The target is a bacterial DUF1330 domain-containing protein.

Target sequence: MEAYFIISYDIVDFETFQNYPPAVLGILQQYGGELLVSDTDAVVIEGERKMMHAIIKFPSQEMAMECFNSEEYQAVRAFRVNSTKDNTVIMAKAFNPNA

Starting nanobody, numbered sequentially along the chain: QVQLVESGGGLVQPGGSLRLSCAASGFDPEDFADIYMGWFRQAPGQGLEAVAAILIGFNIIYYADSVKGRFTISRDNSKNTLYLQMNSLRAEDTAVYYCAARAWTSSNPLTGKDYWGQGTLVTVSS

A model of the two together, with the target as the first chain:
Amino acid sequence: MEAYFIISYDIVDFETFQNYPPAVLGILQQYGGELLVSDTDAVVIEGERKMMHAIIKFPSQEMAMECFNSEEYQAVRAFRVNSTKDNTVIMAKAFNPNA
Amino acid sequence: QVQLVESGGGLVQPGGSLRLSCAASGFDPEDFADIYMGWFRQAPGQGLEAVAAILIGFNIIYYADSVKGRFTISRDNSKNTLYLQMNSLRAEDTAVYYCAARAWTSSNPLTGKDYWGQGTLVTVSS
Repeated sequence: MEAYFIISYDIVDFETFQNYPPAVLGILQQYGGELLVSDTDAVVIEGERKMMHAIIKFPSQEMAMECFNSEEYQAVRAFRVNSTKDNTVIMAKAFNPNA
Repeated sequence: QVQLVESGGGLVQPGGSLRLSCAASGFDPEDFADIYMGWFRQAPGQGLEAVAAILIGFNIIYYADSVKGRFTISRDNSKNTLYLQMNSLRAEDTAVYYCAARAWTSSNPLTGKDYWGQGTLVTVSS
């Protein structure tokens, strides 16, 4: 069953942050991750937004967590954590109405 | 060989507009699959500030809070040219503006290479 990382944050240190997207894309792909949304200009329909909104699809919850816990990802995670604030990183299951 | 050439700087009154251009050449497609291009500025006596940037392969666009809503970054894919449209200019926008790029390859994403233009002066004064 597919899983999704649903992500938002504000970027506060662009010089550090700029290292994160190029370093992380190949790692996501290695674990079957697909970047569905990477949007720094999301339209507010209701409520408040962050500077970045992203959604990453994985083939399973297991693959998503293997990616997050991987040595490769953990080595580059600091680029994001040290350059952003008010992070939300949550994993959600695919909606399956026939299950 | 990568070259970045800025143009469009000058003197403008508060509330005015300018459009900066950065012509990029010498990029090898194999070396620049994940090109990051942007504008940085340095006011007299200040540090270097990232103003606006776009990570082309990810469609990530960044604006500093101080320029959000007034400045717009854009790229003309056919001309390999980066633009910065600066509206509602204020005295505090006075600075030397640099076009910059940092390119990565998939084989070496942590060591990206930096490229800088020579800068173009923007002066906002009455």

All structures and binding changes described here were computed predictions, not laboratory measurements.

## Trial 1: L55R

Leu55, in the binder's CDR2, rested against the target's Pro21 and was swapped for arginine. Predicted binding was weaker, so the starting design was kept. The variant could not be placed on the target with confidence, leaving its contacts unknown. A long, charged side chain is probably a poor substitute for leucine beside a nonpolar proline ring.

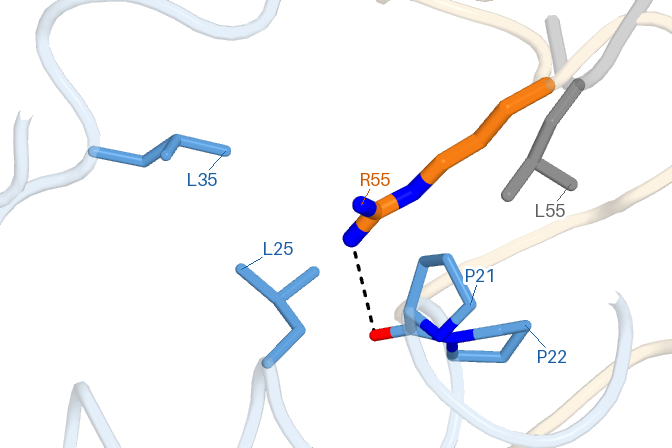
L55R near target Pro21, Pro22, Leu25 and Leu35, with the old side chain in gray, the new one in orange and target residues in blue. Dashes in these pictures mark polar contacts in a single prediction; the description keeps to bonds found in a majority of the models.

## Trial 2: L110G

This swap removed the side chain of Leu110 in CDR3, which only grazed the target's Ala23, Val76 and Phe79. The variant ranked about the same and was not carried forward. Gly110 brushed target Asn19, while binder Ala50 lost contact with target Phe14 and binder Arg102 lost its hydrogen bond to Asn19. The leucine apparently contributed little in this design.

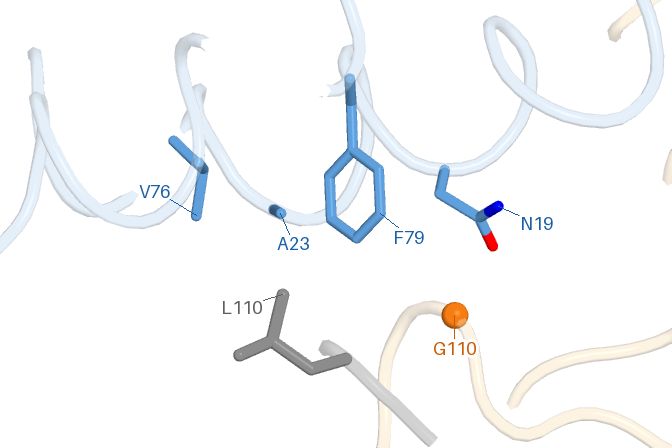
L110G with target Asn19, Ala23, Val76 and Phe79.

## Trial 3: D34Y+Y62W+P109L

Each CDR received a swap. Tyr62 in CDR2 lay against the target's Ile11, Phe14 and Met51, whereas Asp34 in CDR1 and Pro109 in CDR3 made no consistent contact. The combination was predicted to boost binding and became the best design so far.

Tyr34 reached target Pro22 and Leu25, Trp62 kept Ile11 and Phe14 but not Met51, and Leu109 skimmed Pro22 and Ala23. Other contacts shifted too, including a new hydrogen bond from binder Asn59 to target Asp39. Covering nonpolar surface with the Tyr34 ring was a plausible benefit, but no single swap could be credited.

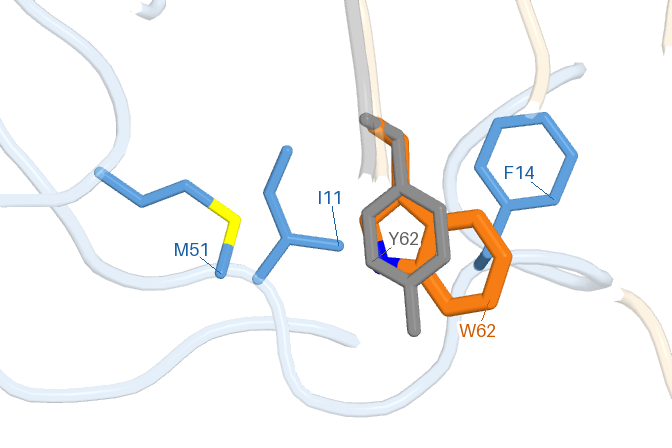
Y62W with target Ile11, Phe14 and Met51.

## Trial 4: R102Y

Arg102 in CDR3 lay along the target's Gln18 and hydrogen-bonded to its Asn19. With tyrosine in its place, the design ranked far lower and was dropped. No reliable pose emerged. A rigid ring probably could not reproduce the reach and hydrogen bonding that arginine offered this polar stretch of helix.

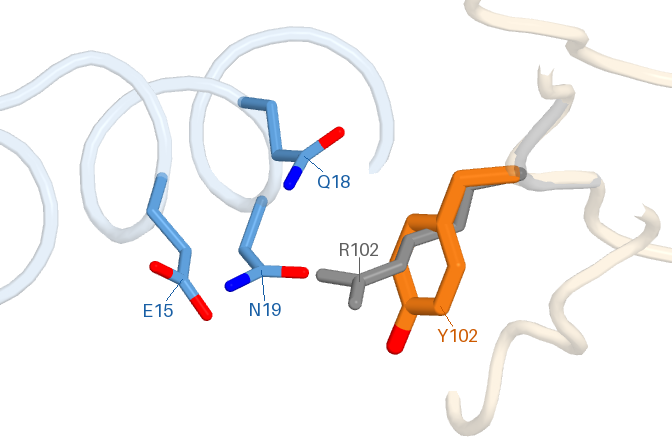
R102Y laid onto the earlier design's pose, with target Glu15, Gln18 and Asn19.

## Trial 5: Y36S

Tyr36 in CDR1, which contacted the target's Phe14, Gln18 and Pro22, was cut down to serine. Predicted binding was far stronger, making this the best design so far.

Ser36 formed a hydrogen bond to target Gln18. In CDR2, Phe58 gained contact with target Pro22 and a backbone hydrogen bond to Ser38, and binder Ile60 reached target Phe17. Some contacts were lost, among them the bond from binder Asn59 to target Asp39. The bulky tyrosine may have kept the neighboring loop from settling, which would explain how a residue with extensive contacts could still be a hindrance.

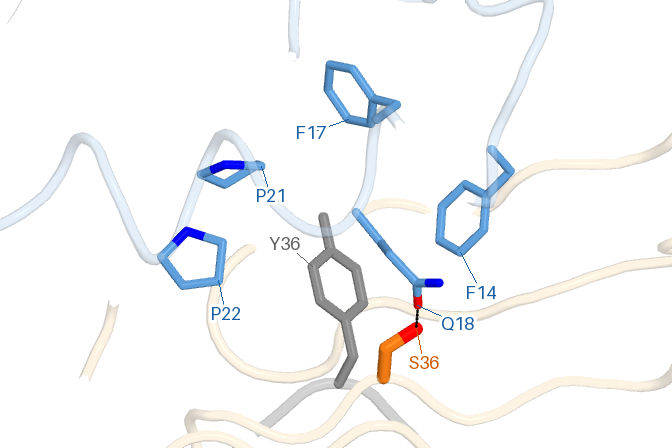
Y36S with target Phe14, Phe17, Gln18, Pro21 and Pro22.

## Trial 6: I61H

Histidine replaced Ile61, a CDR2 residue that hydrogen-bonded to the target's Thr40 through its backbone. Expected affinity was essentially unchanged, and isoleucine stayed. His61 kept the backbone bond, which needs no particular side chain, and added a hydrogen bond to target Asp41. The new bond may have done little more than replace bonds to water.

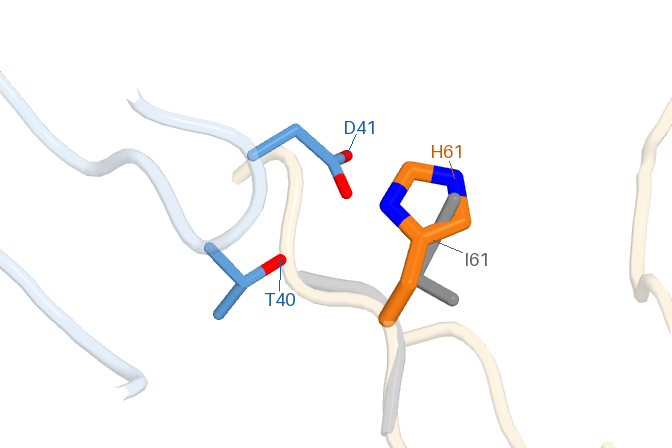
I61H with target Thr40 and Asp41.

## Trial 7: W62Y

Binder Trp62 by now touched the target's Ile11, Phe14 and Met51 and donated a hydrogen bond to the Ile11 backbone. This trial returned it to the original tyrosine. The variant was predicted to bind better and became the best design so far.

Tyr62 covered the same residues without the hydrogen bond. Binder Tyr34 regained target Pro22, while binder Leu109 loosened its hold on Pro22 and Ala23. The smaller ring may have fitted this patch more comfortably. The result also hinted that the gain in trial 3 came from the other swaps, although Y36S had since changed the setting.

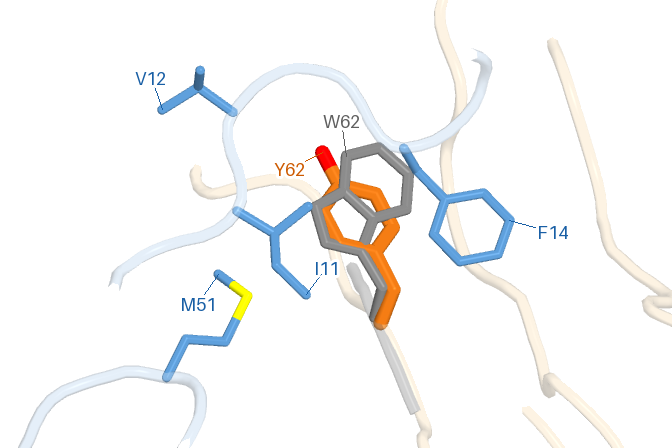
W62Y with target Ile11, Val12, Phe14 and Met51.

## Trial 8: Y62L+L109F+L110I

Binder Tyr62, seated on the target's Ile11, Phe14 and Met51, became leucine. In CDR3, phenylalanine replaced Leu109, which grazed target Pro22 and Ala23, and isoleucine replaced Leu110, which grazed Ala23, Val76 and Phe79. The set was expected to reduce affinity sharply and was discarded.

Leu62 kept target Ile11 and Phe14 but traded Met51 for Thr40. Phe109 made only glancing contacts, and Ile110 settled against target Phe79. Losing the aromatic ring at position 62 may have been costly, though its effect could not be separated from the CDR3 swaps.

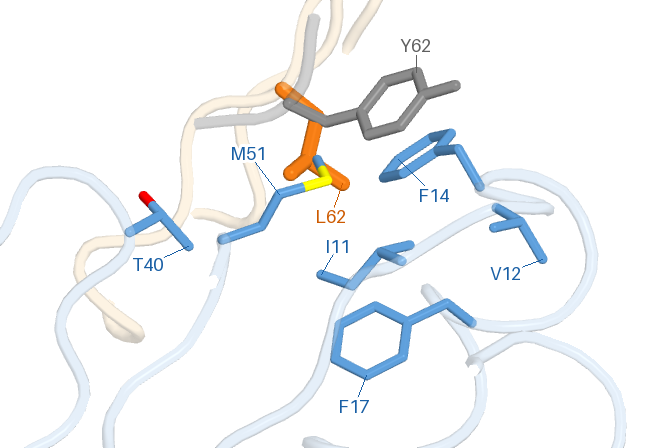
Y62L with target Ile11, Val12, Phe14, Phe17, Thr40 and Met51.

## Trial 9: A103V

Ala103 in CDR3 had no lasting contact with the target and was enlarged to valine. The ranking hardly moved, so alanine was retained. Valine did not engage the target either, and its extra nonpolar bulk presumably had nothing to cover.

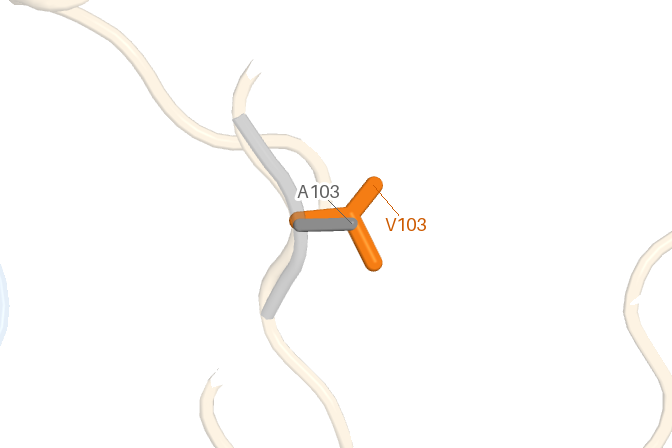
A103V, with no target residue close enough to be drawn.

## Trial 10: R102N

In the best design so far, binder Arg102 formed a salt bridge with the target's Glu15, hydrogen-bonded to the Glu15 backbone and to Asn19, and leaned on Gln18. Swapping it for asparagine was predicted to diminish binding greatly, and arginine stayed. The variant had no dependable pose. Asparagine can form hydrogen bonds, but it is uncharged and was probably too short to reach the same partners.

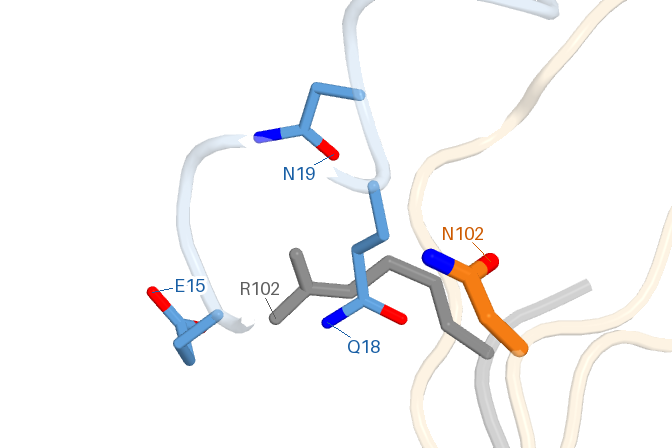
R102N laid onto the earlier design's pose, with target Glu15, Gln18 and Asn19.

## Trial 11: Y62F

This swap removed just the hydroxyl from binder Tyr62, whose ring met the target's Ile11, Phe14 and Met51. Predicted binding held about level, and the swap was not adopted. Phe62 touched the same residues, suggesting that the ring did the work on this hydrophobic patch and the hydroxyl was dispensable.

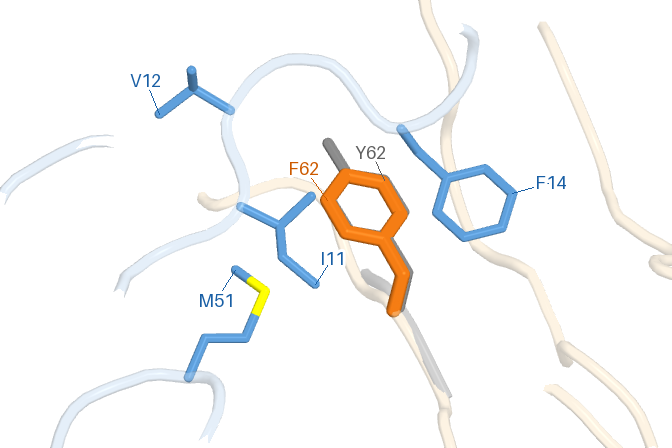
Y62F with target Ile11, Val12, Phe14 and Met51.

## Trial 12: T105G+L109P+D114V

These swaps all fell in CDR3. Thr105 had no regular target contact, Leu109 brushed the target's Pro22 and Ala23, and Asp114 sat near target Glu15, another negative charge. The variant ranked far lower and was set aside.

None of the new residues held a contact with the target, and binder Arg102 lost its hydrogen bond to the Glu15 backbone. Glycine loosens a backbone and proline restricts it, so a change in loop shape may have outweighed any relief from charge repulsion.

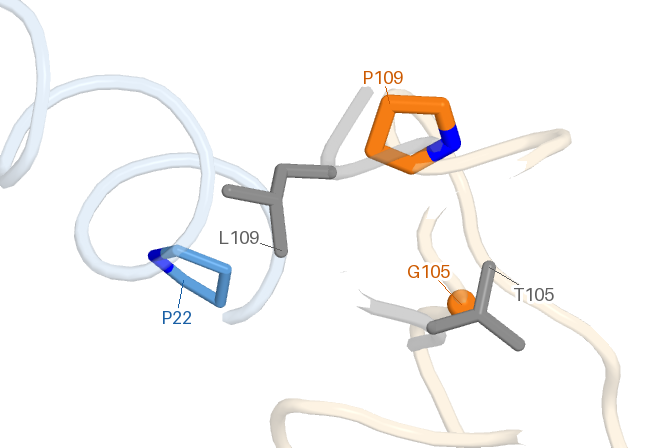
T105G+L109P with target Pro22.

## Trial 13: N59Y+R102H+L110I

Asn59 in CDR2, hydrogen-bonded to the backbone of the target's Ser38, became tyrosine. Histidine replaced binder Arg102 opposite target Glu15, Gln18 and Asn19, and isoleucine replaced the lightly engaged binder Leu110. This design was predicted to bind far worse and was not kept.

Its placement was too uncertain to give contacts. Losing arginine was the likeliest cause, given the single swaps in trials 4 and 10, since histidine is shorter and mostly uncharged at neutral pH. The other swaps may also have contributed.

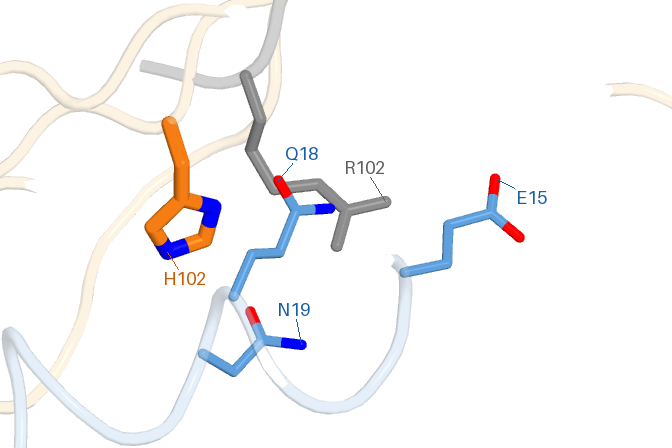
R102H with target Glu15, Gln18 and Asn19.

## Trial 14: Y34F

Tyr34 in CDR1 rested on the target's Pro22 and was changed to phenylalanine. The two designs ranked about equally, and tyrosine remained. Phe34 touched target Pro22 and also Leu25. As at position 62, the hydroxyl seemed to matter little against a nonpolar surface.

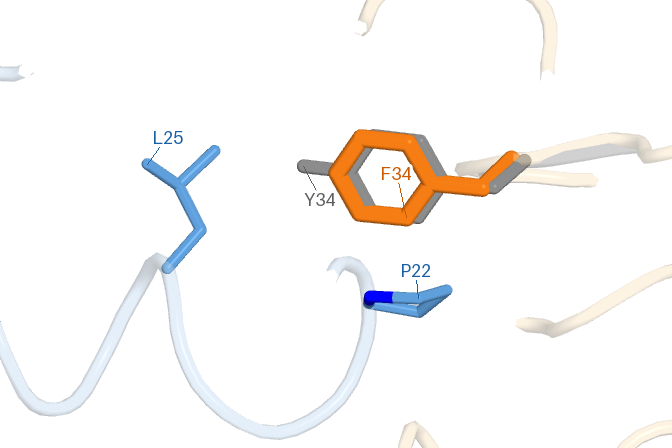
Y34F with target Pro22 and Leu25.

## Trial 15: I60M+L109P+D114V

Ile60 in CDR2 nestled among the target's Phe17, Pro21, Thr40 and Met52. It was swapped along with binder Leu109, at the edge of target Pro22 and Ala23, and binder Asp114, near target Glu15. Predicted binding was much weaker, and none of the swaps was retained.

Met60 kept the same neighbors, Pro109 touched the target only lightly, and Val114 made no steady contact. Binder Arg102, however, lost its hydrogen bonds to target Asn19 and the Glu15 backbone, and binder Asn59 lost its bond to target Ser38. Trial 12 shared L109P+D114V and also disturbed Arg102, which cast suspicion on that pair without clearing I60M.

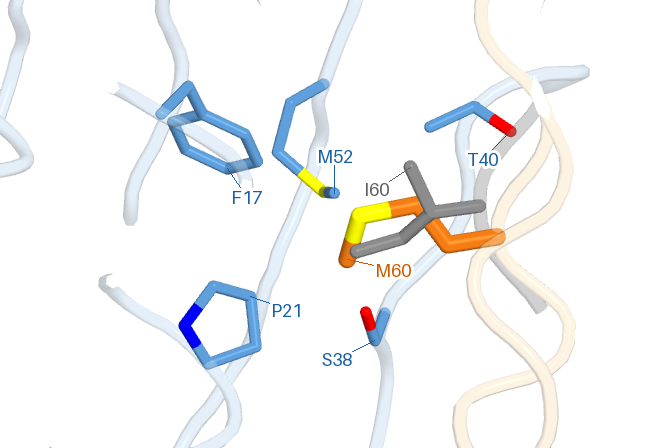
I60M with target Phe17, Pro21, Ser38, Thr40 and Met52.

## Trial 16: R102Q

Glutamine, fairly long and polar but neutral, took the place of binder Arg102 opposite the target's Glu15, Gln18 and Asn19. The swap was expected to reduce affinity greatly and was rejected. Gln102 merely brushed Gln18 and Asn19, with the salt bridge and hydrogen bonds gone. Together with the tyrosine and asparagine results, this suggested that the site needed arginine's combination of charge, length and hydrogen bond donors.

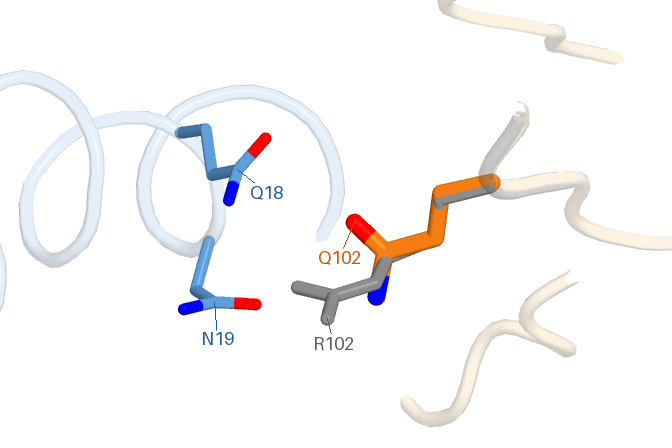
R102Q with target Gln18 and Asn19, the old binder laid onto the new pose.

## Trial 17: S36T+F58Y+W104M

Binder Ser36, hydrogen-bonded to the target's Gln18, became threonine. Tyrosine replaced binder Phe58, which covered target Pro21, Pro22 and Leu25 and made a backbone hydrogen bond to Ser38. Methionine replaced Trp104 in CDR3, which lay on target Gln18 and Pro22. The result ranked far lower and was not carried forward.

Thr36 kept its hydrogen bond and added contact with target Phe14. Tyr58 kept its packing but lost the backbone bond, and Met104 touched only Pro22. Binder Arg102 also lost its salt bridge and hydrogen bond with target Glu15. The broad tryptophan ring may have helped position that arginine, but any of the swaps could have been responsible.

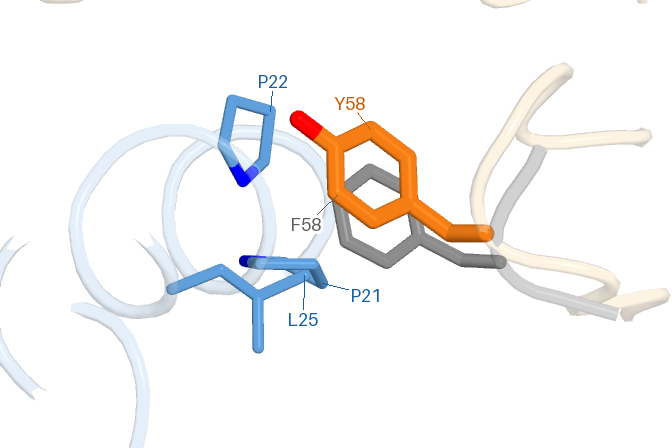
F58Y with target Pro21, Pro22 and Leu25.

## Trial 18: I60S+I61N+L109W

Polar residues replaced binder Ile60, set among the target's Phe17, Pro21, Thr40 and Met52, and binder Ile61, whose backbone bonded to Thr40. Binder Leu109, skimming target Pro22 and Ala23, became tryptophan. The variant was predicted to bind much worse and was dropped.

Ser60 kept target Thr40 and hydrogen-bonded to the Ser38 backbone, but no longer reached Phe17, Pro21 or Met52. Asn61 preserved the backbone bond, and Trp109 lay against target Pro22. Loss of hydrophobic packing at position 60 was a likely cause, though that swap was never tested alone.

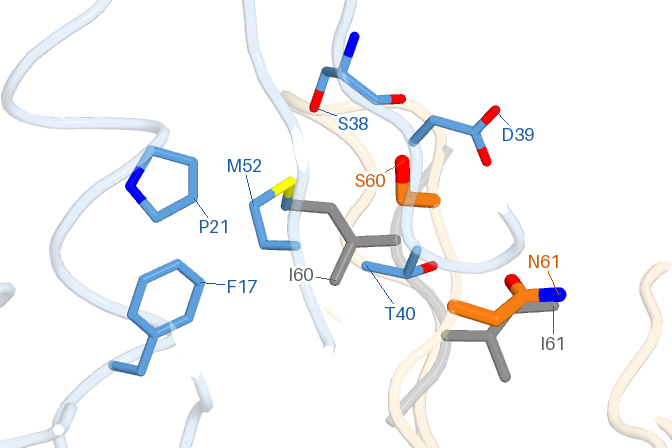
I60S+I61N with target Phe17, Pro21, Ser38, Asp39, Thr40 and Met52.

## The final design

The best design overall came from trial 7 and differed from the start by D34Y+Y36S+P109L. Its interface was modelled with confidence, and its predicted binding was far stronger than that of the starting nanobody.

Final sequence: QVQLVESGGGLVQPGGSLRLSCAASGFDPEDFAYISMGWFRQAPGQGLEAVAAILIGFNIIYYADSVKGRFTISRDNSKNTLYLQMNSLRAEDTAVYYCAARAWTSSNLLTGKDYWGQGTLVTVSS

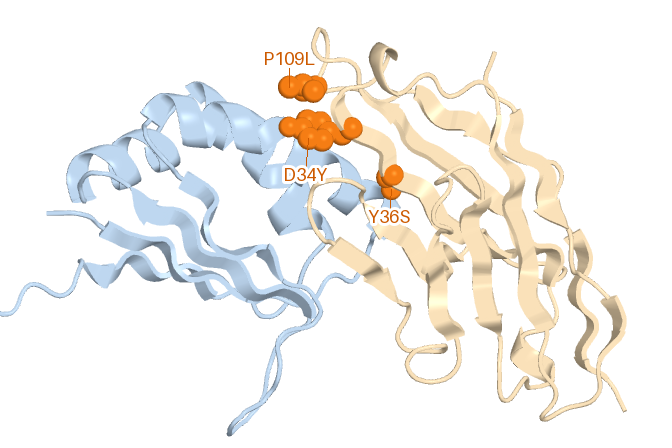
The final complex, with the target in pale blue, the binder in pale orange and the side chains changed by D34Y+Y36S+P109L as orange spheres.

## What this target wants from a binder

The predictions most clearly favor arginine at binder position 102, facing the target's Glu15, Gln18 and Asn19. They also favor a small polar residue at position 36, where serine bonded to target Gln18 and ranked far above tyrosine.

The target's nonpolar patches appear to suit medium-sized aromatic rings. Tyrosine or phenylalanine served at binder position 62, on target Ile11, Phe14 and Met51, and at position 34, on target Pro22. The modelled interface also rests on binder Leu55, Phe58 and Ile60 around target Pro21, on binder Trp104 over target Gln18 and Pro22, and on CDR2 backbone bonds to target Ser38 and Thr40. The case for keeping Phe58, Ile60 and Trp104 is less certain because they were changed only in combinations.

The predictions argue against replacing the binder's Arg102, putting arginine at 55, or enlarging the ring at 62 to tryptophan. More tentatively, they disfavor leucine at 62, a small polar residue at 60, and L109P+D114V in CDR3. Single swaps at 61, 103 and 110 made little difference, so those positions look tolerant but have shown no predicted gain.